# A minibinder against the helical face of a bacterial toxin

A lysine stands among the nonpolar side chains on one face of this gammaproteobacterial toxin, offering a binder both a hydrocarbon stem to lean against and a charge to pair with. Its partner here is a helical minibinder of 89 residues.

Target sequence: MARYKLSELAEEDLRLISAKTIEKWGLSQAKKYVSLLHETMIQIATTPTLGRNRPELFETARSFPAQKHIVYYWQTEAGIEVARILHQRMDVLIAFE

Starting binder: MSLEFLLLEIEILALAQEAAKEGSPEQLKEFKALYAEFLKSRKKNPDDEEALEKAYEKFLKKLEKFLKKNGASEKEFQKMMKKIFRKRQ

All structures and outcomes here are computational predictions, not measurements.

That lysine is the target's K31. In the starting model, L7, I10 and E11 of the binder's first helix gather around it, while L13 lies against target R15, S18, A19 and I22. The binder's second helix presents R42 and K43 to an acidic patch formed by target E8 and E11. Each step starts from the working design, meaning the best one so far.

## The nonpolar face and the acidic patch

The first step, L13V in helix 1 with P46R in the loop after helix 2, is computed to be neutral, so neither substitution is kept. Valine still reaches target A19 and I22 but loses R15 and S18. The arginine, where proline had no lasting contact, hydrogen-bonds to the backbone of target L6 and rests against S7 and E8. Gains and losses may offset each other.

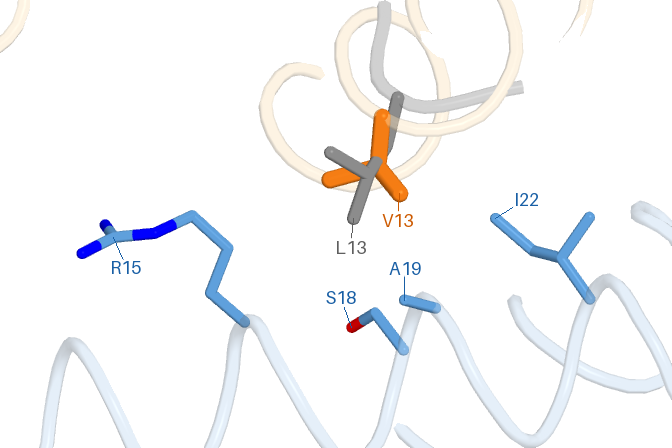
L13V beside target R15, S18, A19 and I22, with the old side chain in gray, the new one in orange and target residues in blue. Each close-up shows one of several predicted models, with close polar atoms joined by dashes; the text counts only contacts that most of the models share.

Combining R42K, K43R and D47E also makes no appreciable difference. Binder position 42 gives up its salt bridge to target E11, while R43 picks that partner up alongside E8, and binder E47 pairs with target K5. Much of this looks like a reshuffling of charge pairs, and the starting design stays.

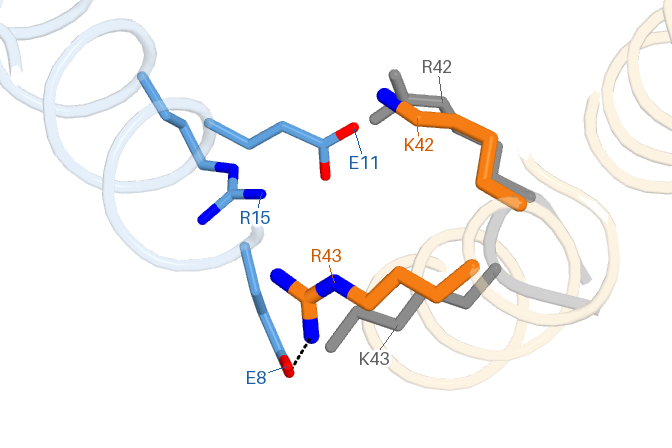
K43R and R42K near target E8, E11 and R15.

The set I10V, P46R and K65A is computed to be favorable and enters the working design. Valine keeps the isoleucine's contacts with target I22, A30, K31 and V34, perhaps fitting more easily for being smaller. Binder R46 again finds the backbone of target L6 and now forms a salt bridge with target E11, although it also approaches the positive K5. Position 65, in helix 3, is off the interface. No single substitution can be credited.

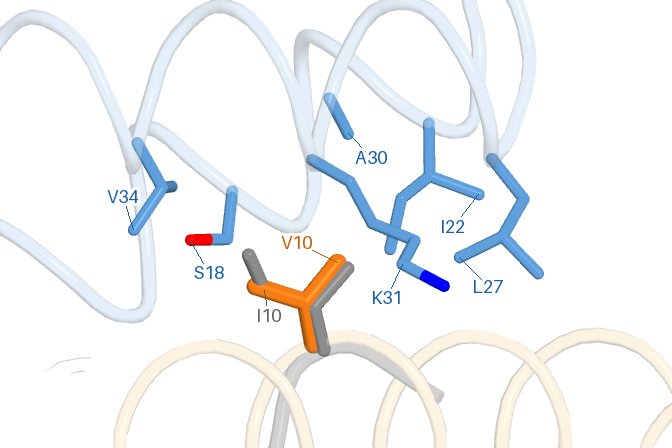
I10V among target S18, I22, L27, A30, K31 and V34.

Next come E11K, L13V and K43H, which together are neutral and are dropped. Reversing the charge at binder position 11 replaces the salt bridge to target K31 with a likely repulsion, and valine loses touch with target R15. Histidine trades the lysine's salt bridge to target E8 for a hydrogen bond to target E11, lying against both glutamates, which may compensate.

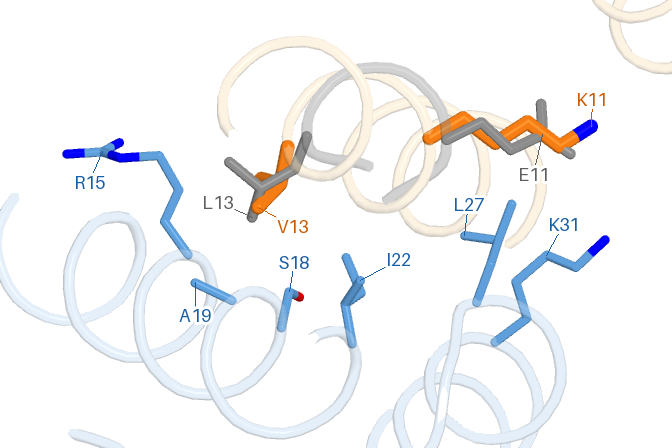
L13V and E11K with target R15, S18, A19, I22, L27 and K31.

Pairing K43H with N70Y leaves the prediction about level, and the working design stands. The histidine makes the same exchange at the acidic patch, while neither residue at position 70, in helix 3, engages the target. New contacts from binder Y35 to target R15 and from binder R46 to target E81 bring no net benefit.

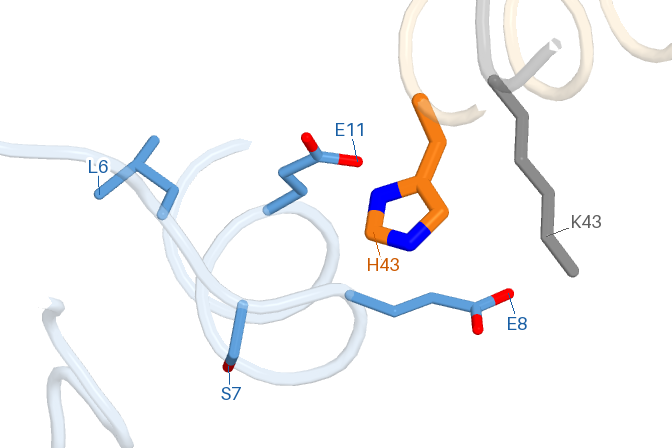
K43H beside target L6, S7, E8 and E11.

## Around the target's R15

E9D with L13I, both in helix 1, is computed to be favorable, and both carry forward. Isoleucine holds on to target R15, A19 and I22 but lets go of S18, and binder position 9 has no consistent partner before or after. A side chain that branches near the backbone may suit this surface, but valine does so too and has brought no gain so far. The contacts leave the cause open.

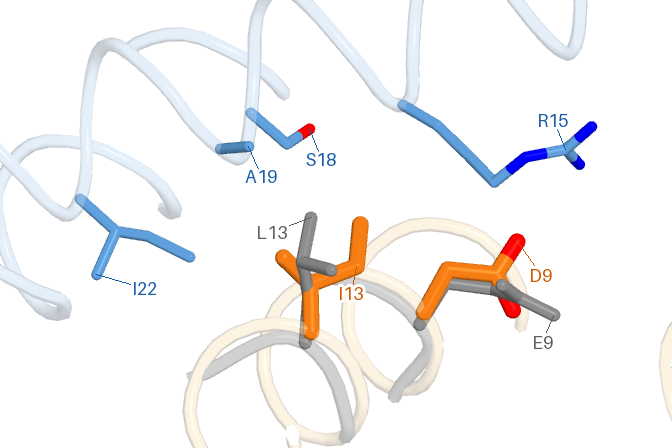
L13I and E9D, shown with target R15, S18, A19 and I22.

The step S2T with L39Y comes out neutral and is set aside. In helix 2, the leucine's packing against target R15 gives way to a hydrogen bond from tyrosine to target E12, plausibly an even trade. Near the binder's N-terminus, threonine loses the serine's glancing contact with target H38.

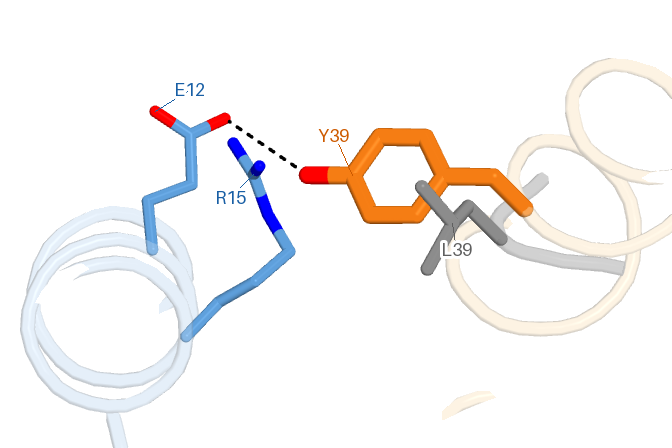
L39Y next to target E12 and R15.

## Along the binder's first helix

Together, L3S, A14L and R46H are computed to be strongly unfavorable and are discarded. The binder can no longer be placed reliably on the target, so only the old contacts can guide us. Binder L3 covered target S35 and H38, A14 sat against target I22, and R46 linked to target L6 and E11. Lost packing, crowding by the larger leucine and lost polar links are all possible causes.

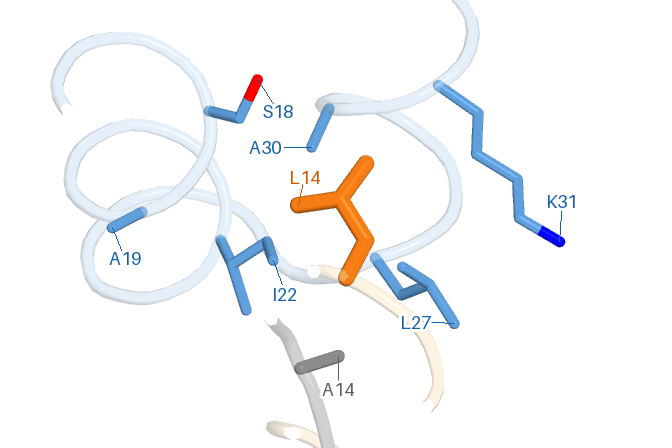
A14L with target S18, A19, I22, L27, A30 and K31.

L3E, L7R and E11I also give an unfavorable prediction and are not kept. The new glutamate and arginine both hydrogen-bond to target S35, but the glutamate sits near the like charge of target E39. Meanwhile target K31 loses its packing with binder L7 and its salt bridge, although the new isoleucine still touches it. The hydrogen bonds apparently do not repay those costs.

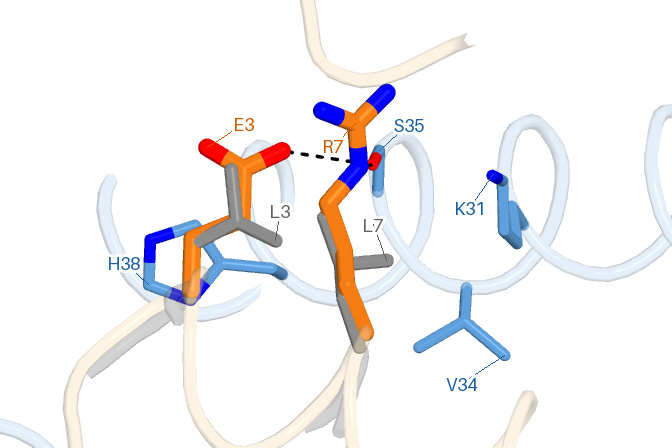
L3E and L7R facing target K31, V34, S35 and H38.

The double substitution L3Y and L7Y is computed to be unfavorable, so the leucines stay. The tyrosines preserve contact with target S35, H38 and K31, and Y3 adds a hydrogen bond to S35. However, binder L6 leaves target V34, and binder M1 loses both its packing and its backbone hydrogen bond with target Y4. The bulkier rings may unseat this end of the helix.

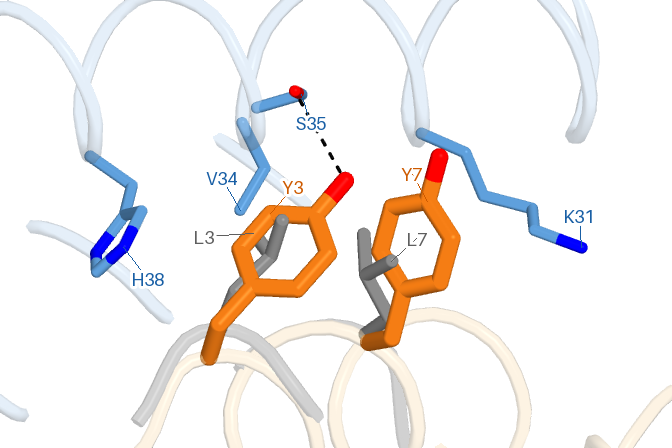
L3Y and L7Y facing target K31, V34, S35 and H38.

For E11D, I13A and Q17N, the computed effect is again unfavorable, leaving the working design as it is. The polar links survive the shortening: aspartate pairs with target K31, and asparagine bonds to the backbone of target A19. Packing suffers, since alanine only grazes target S18 and I22, and binder position 17 no longer rests on I22. Reduced burial of this nonpolar surface is a reasonable explanation.

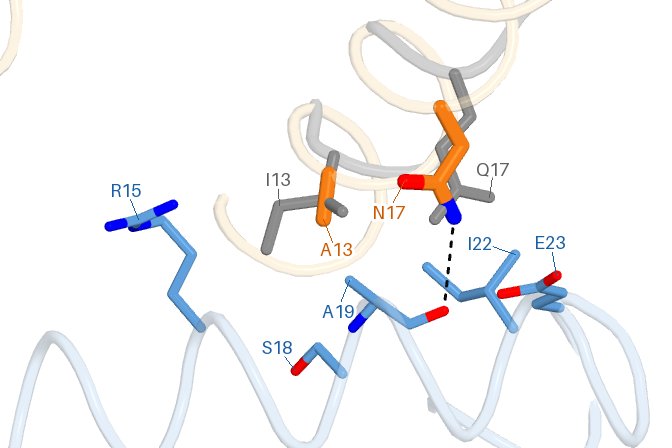
I13A and Q17N alongside target R15, S18, A19, I22 and E23.

I13V with K43H is computed to be favorable, and both are adopted. Valine now touches target S18 as well as R15, A19 and I22, and histidine lies against target E8 and E11, hydrogen-bonding to the latter. Binder R46 gains a salt bridge to target E81, and binder R42 is no longer close to the like charge of target R15. Both residues appeared in neutral steps, once together with E11K, so their value seems to depend on the surrounding sequence.

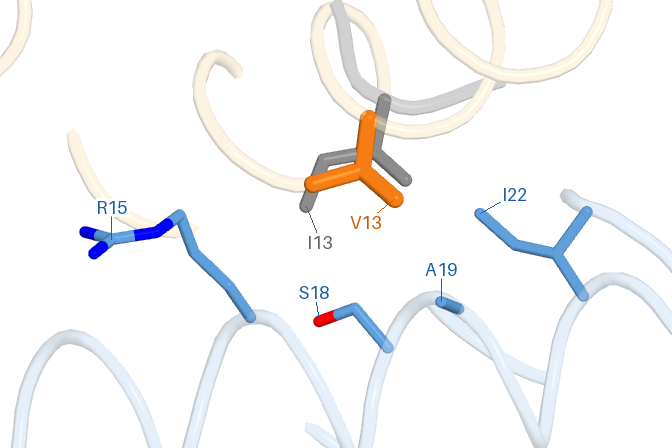
I13V against target R15, S18, A19 and I22.

## Behind the contact surface

E53A and N70Y in helix 3, with M80L in helix 4, are computed to be neutral and are not retained. None of these positions makes a persistent contact with the target in either form, which is consistent with the result.

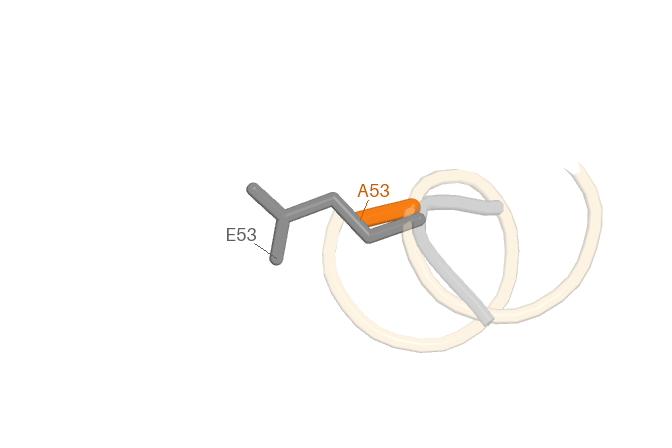
E53A, with no target residue near enough to draw.

The prediction for A16Q, G23L and Q78T is favorable, and they join the working design. They lie in helix 1, the following loop and helix 4, all without stable target contacts. At the interface, binder Q17 stops packing against target I22, which does not explain the gain.

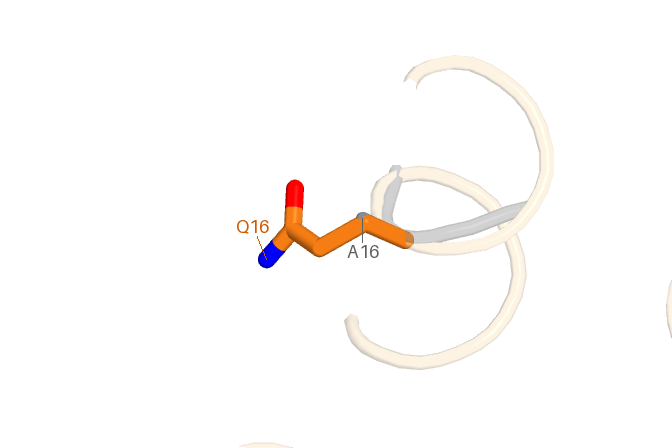
A16Q, with no target residue within drawing distance.

A19V, P25K and M80L, in helices 1, 2 and 4, are computed to be favorable as well and are kept. None engages the target directly, yet the interface shifts. Binder A14 meets target L27, and binder V10 leaves target I22. Binder R46 loses both its proximity to target K5 and its hydrogen bond to target L6. An indirect effect on how the helices sit is possible, but the contacts do not establish it.

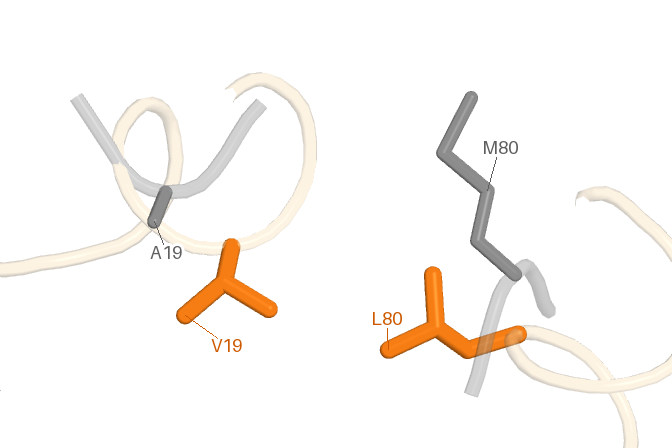
M80L and A19V, with the old binder laid onto the new pose and no target residue close enough to show.

A72P, K79A and R86A, in helix 4 and its flanking loops, are computed to be unfavorable and are dropped. These positions also lack steady partners on the target. Some of the preceding shifts reverse: binder A14 loses target L27, binder V10 regains target I22, and binder R46 returns near target K5. Whether those shifts cause the decline is unclear.

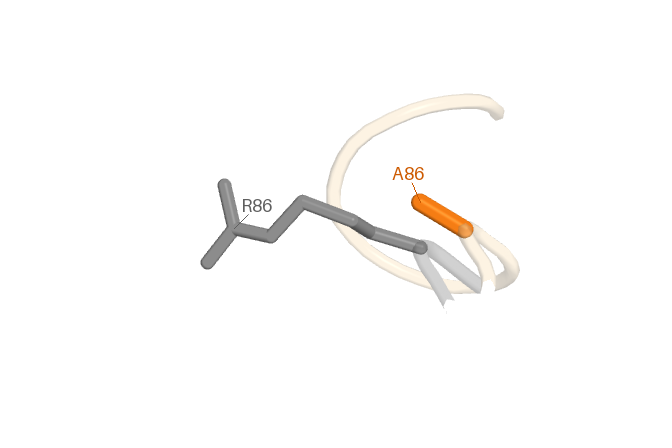
R86A, with no target residue in drawing range.

## The interface as a whole

The best design is the one reached with A19V, P25K and M80L, and it is computed to be far more favorable than the start. It also carries E9D, I10V, L13V, A16Q, G23L, K43H, P46R, K65A and Q78T.

Final binder: MSLEFLLLDVEIVALQQEVAKELSKEQLKEFKALYAEFLKSRHKNRDDEEALEKAYEKFLKKLEAFLKKNGASEKEFTKLMKKIFRKRQ

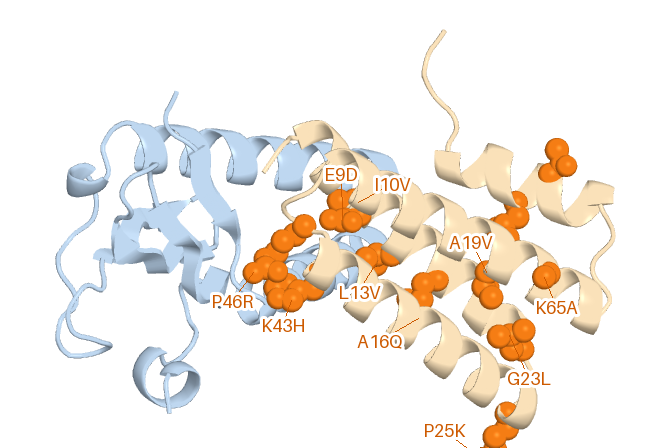
The whole final complex, with the target in pale blue, the binder in pale orange and side chains that differ from the start as orange spheres.

The predictions favor a binder helix that presents modest aliphatic side chains to this target. Leucines at binder positions 3, 6 and 7 cover the stretch from target K31 to H38. Valine at 10 sits against target S18, A30, K31 and V34, valine at 13 spans target R15 to I22, and alanine at 14 meets target L27.

Around that core, the favored design places complementary polar groups. Binder E11 pairs with target K31, while binder Q17 and M1 hydrogen-bond to the target's backbone at A19 and Y4. At the acidic patch, binder R42 supplies a positive charge and H43 a hydrogen-bonding ring, with binder L39 against target R15 and binder D47 paired with target K5 nearby.

The predictions disfavor tyrosines at positions 3 and 7 together, charges there combined with loss of the K31 salt bridge, and joint shortening of positions 11, 13 and 17. Most of all, they disfavor the combination of L3S, A14L and R46H. Substitutions away from the interface move the computed outcome in both directions, so those positions should not be assumed free to vary.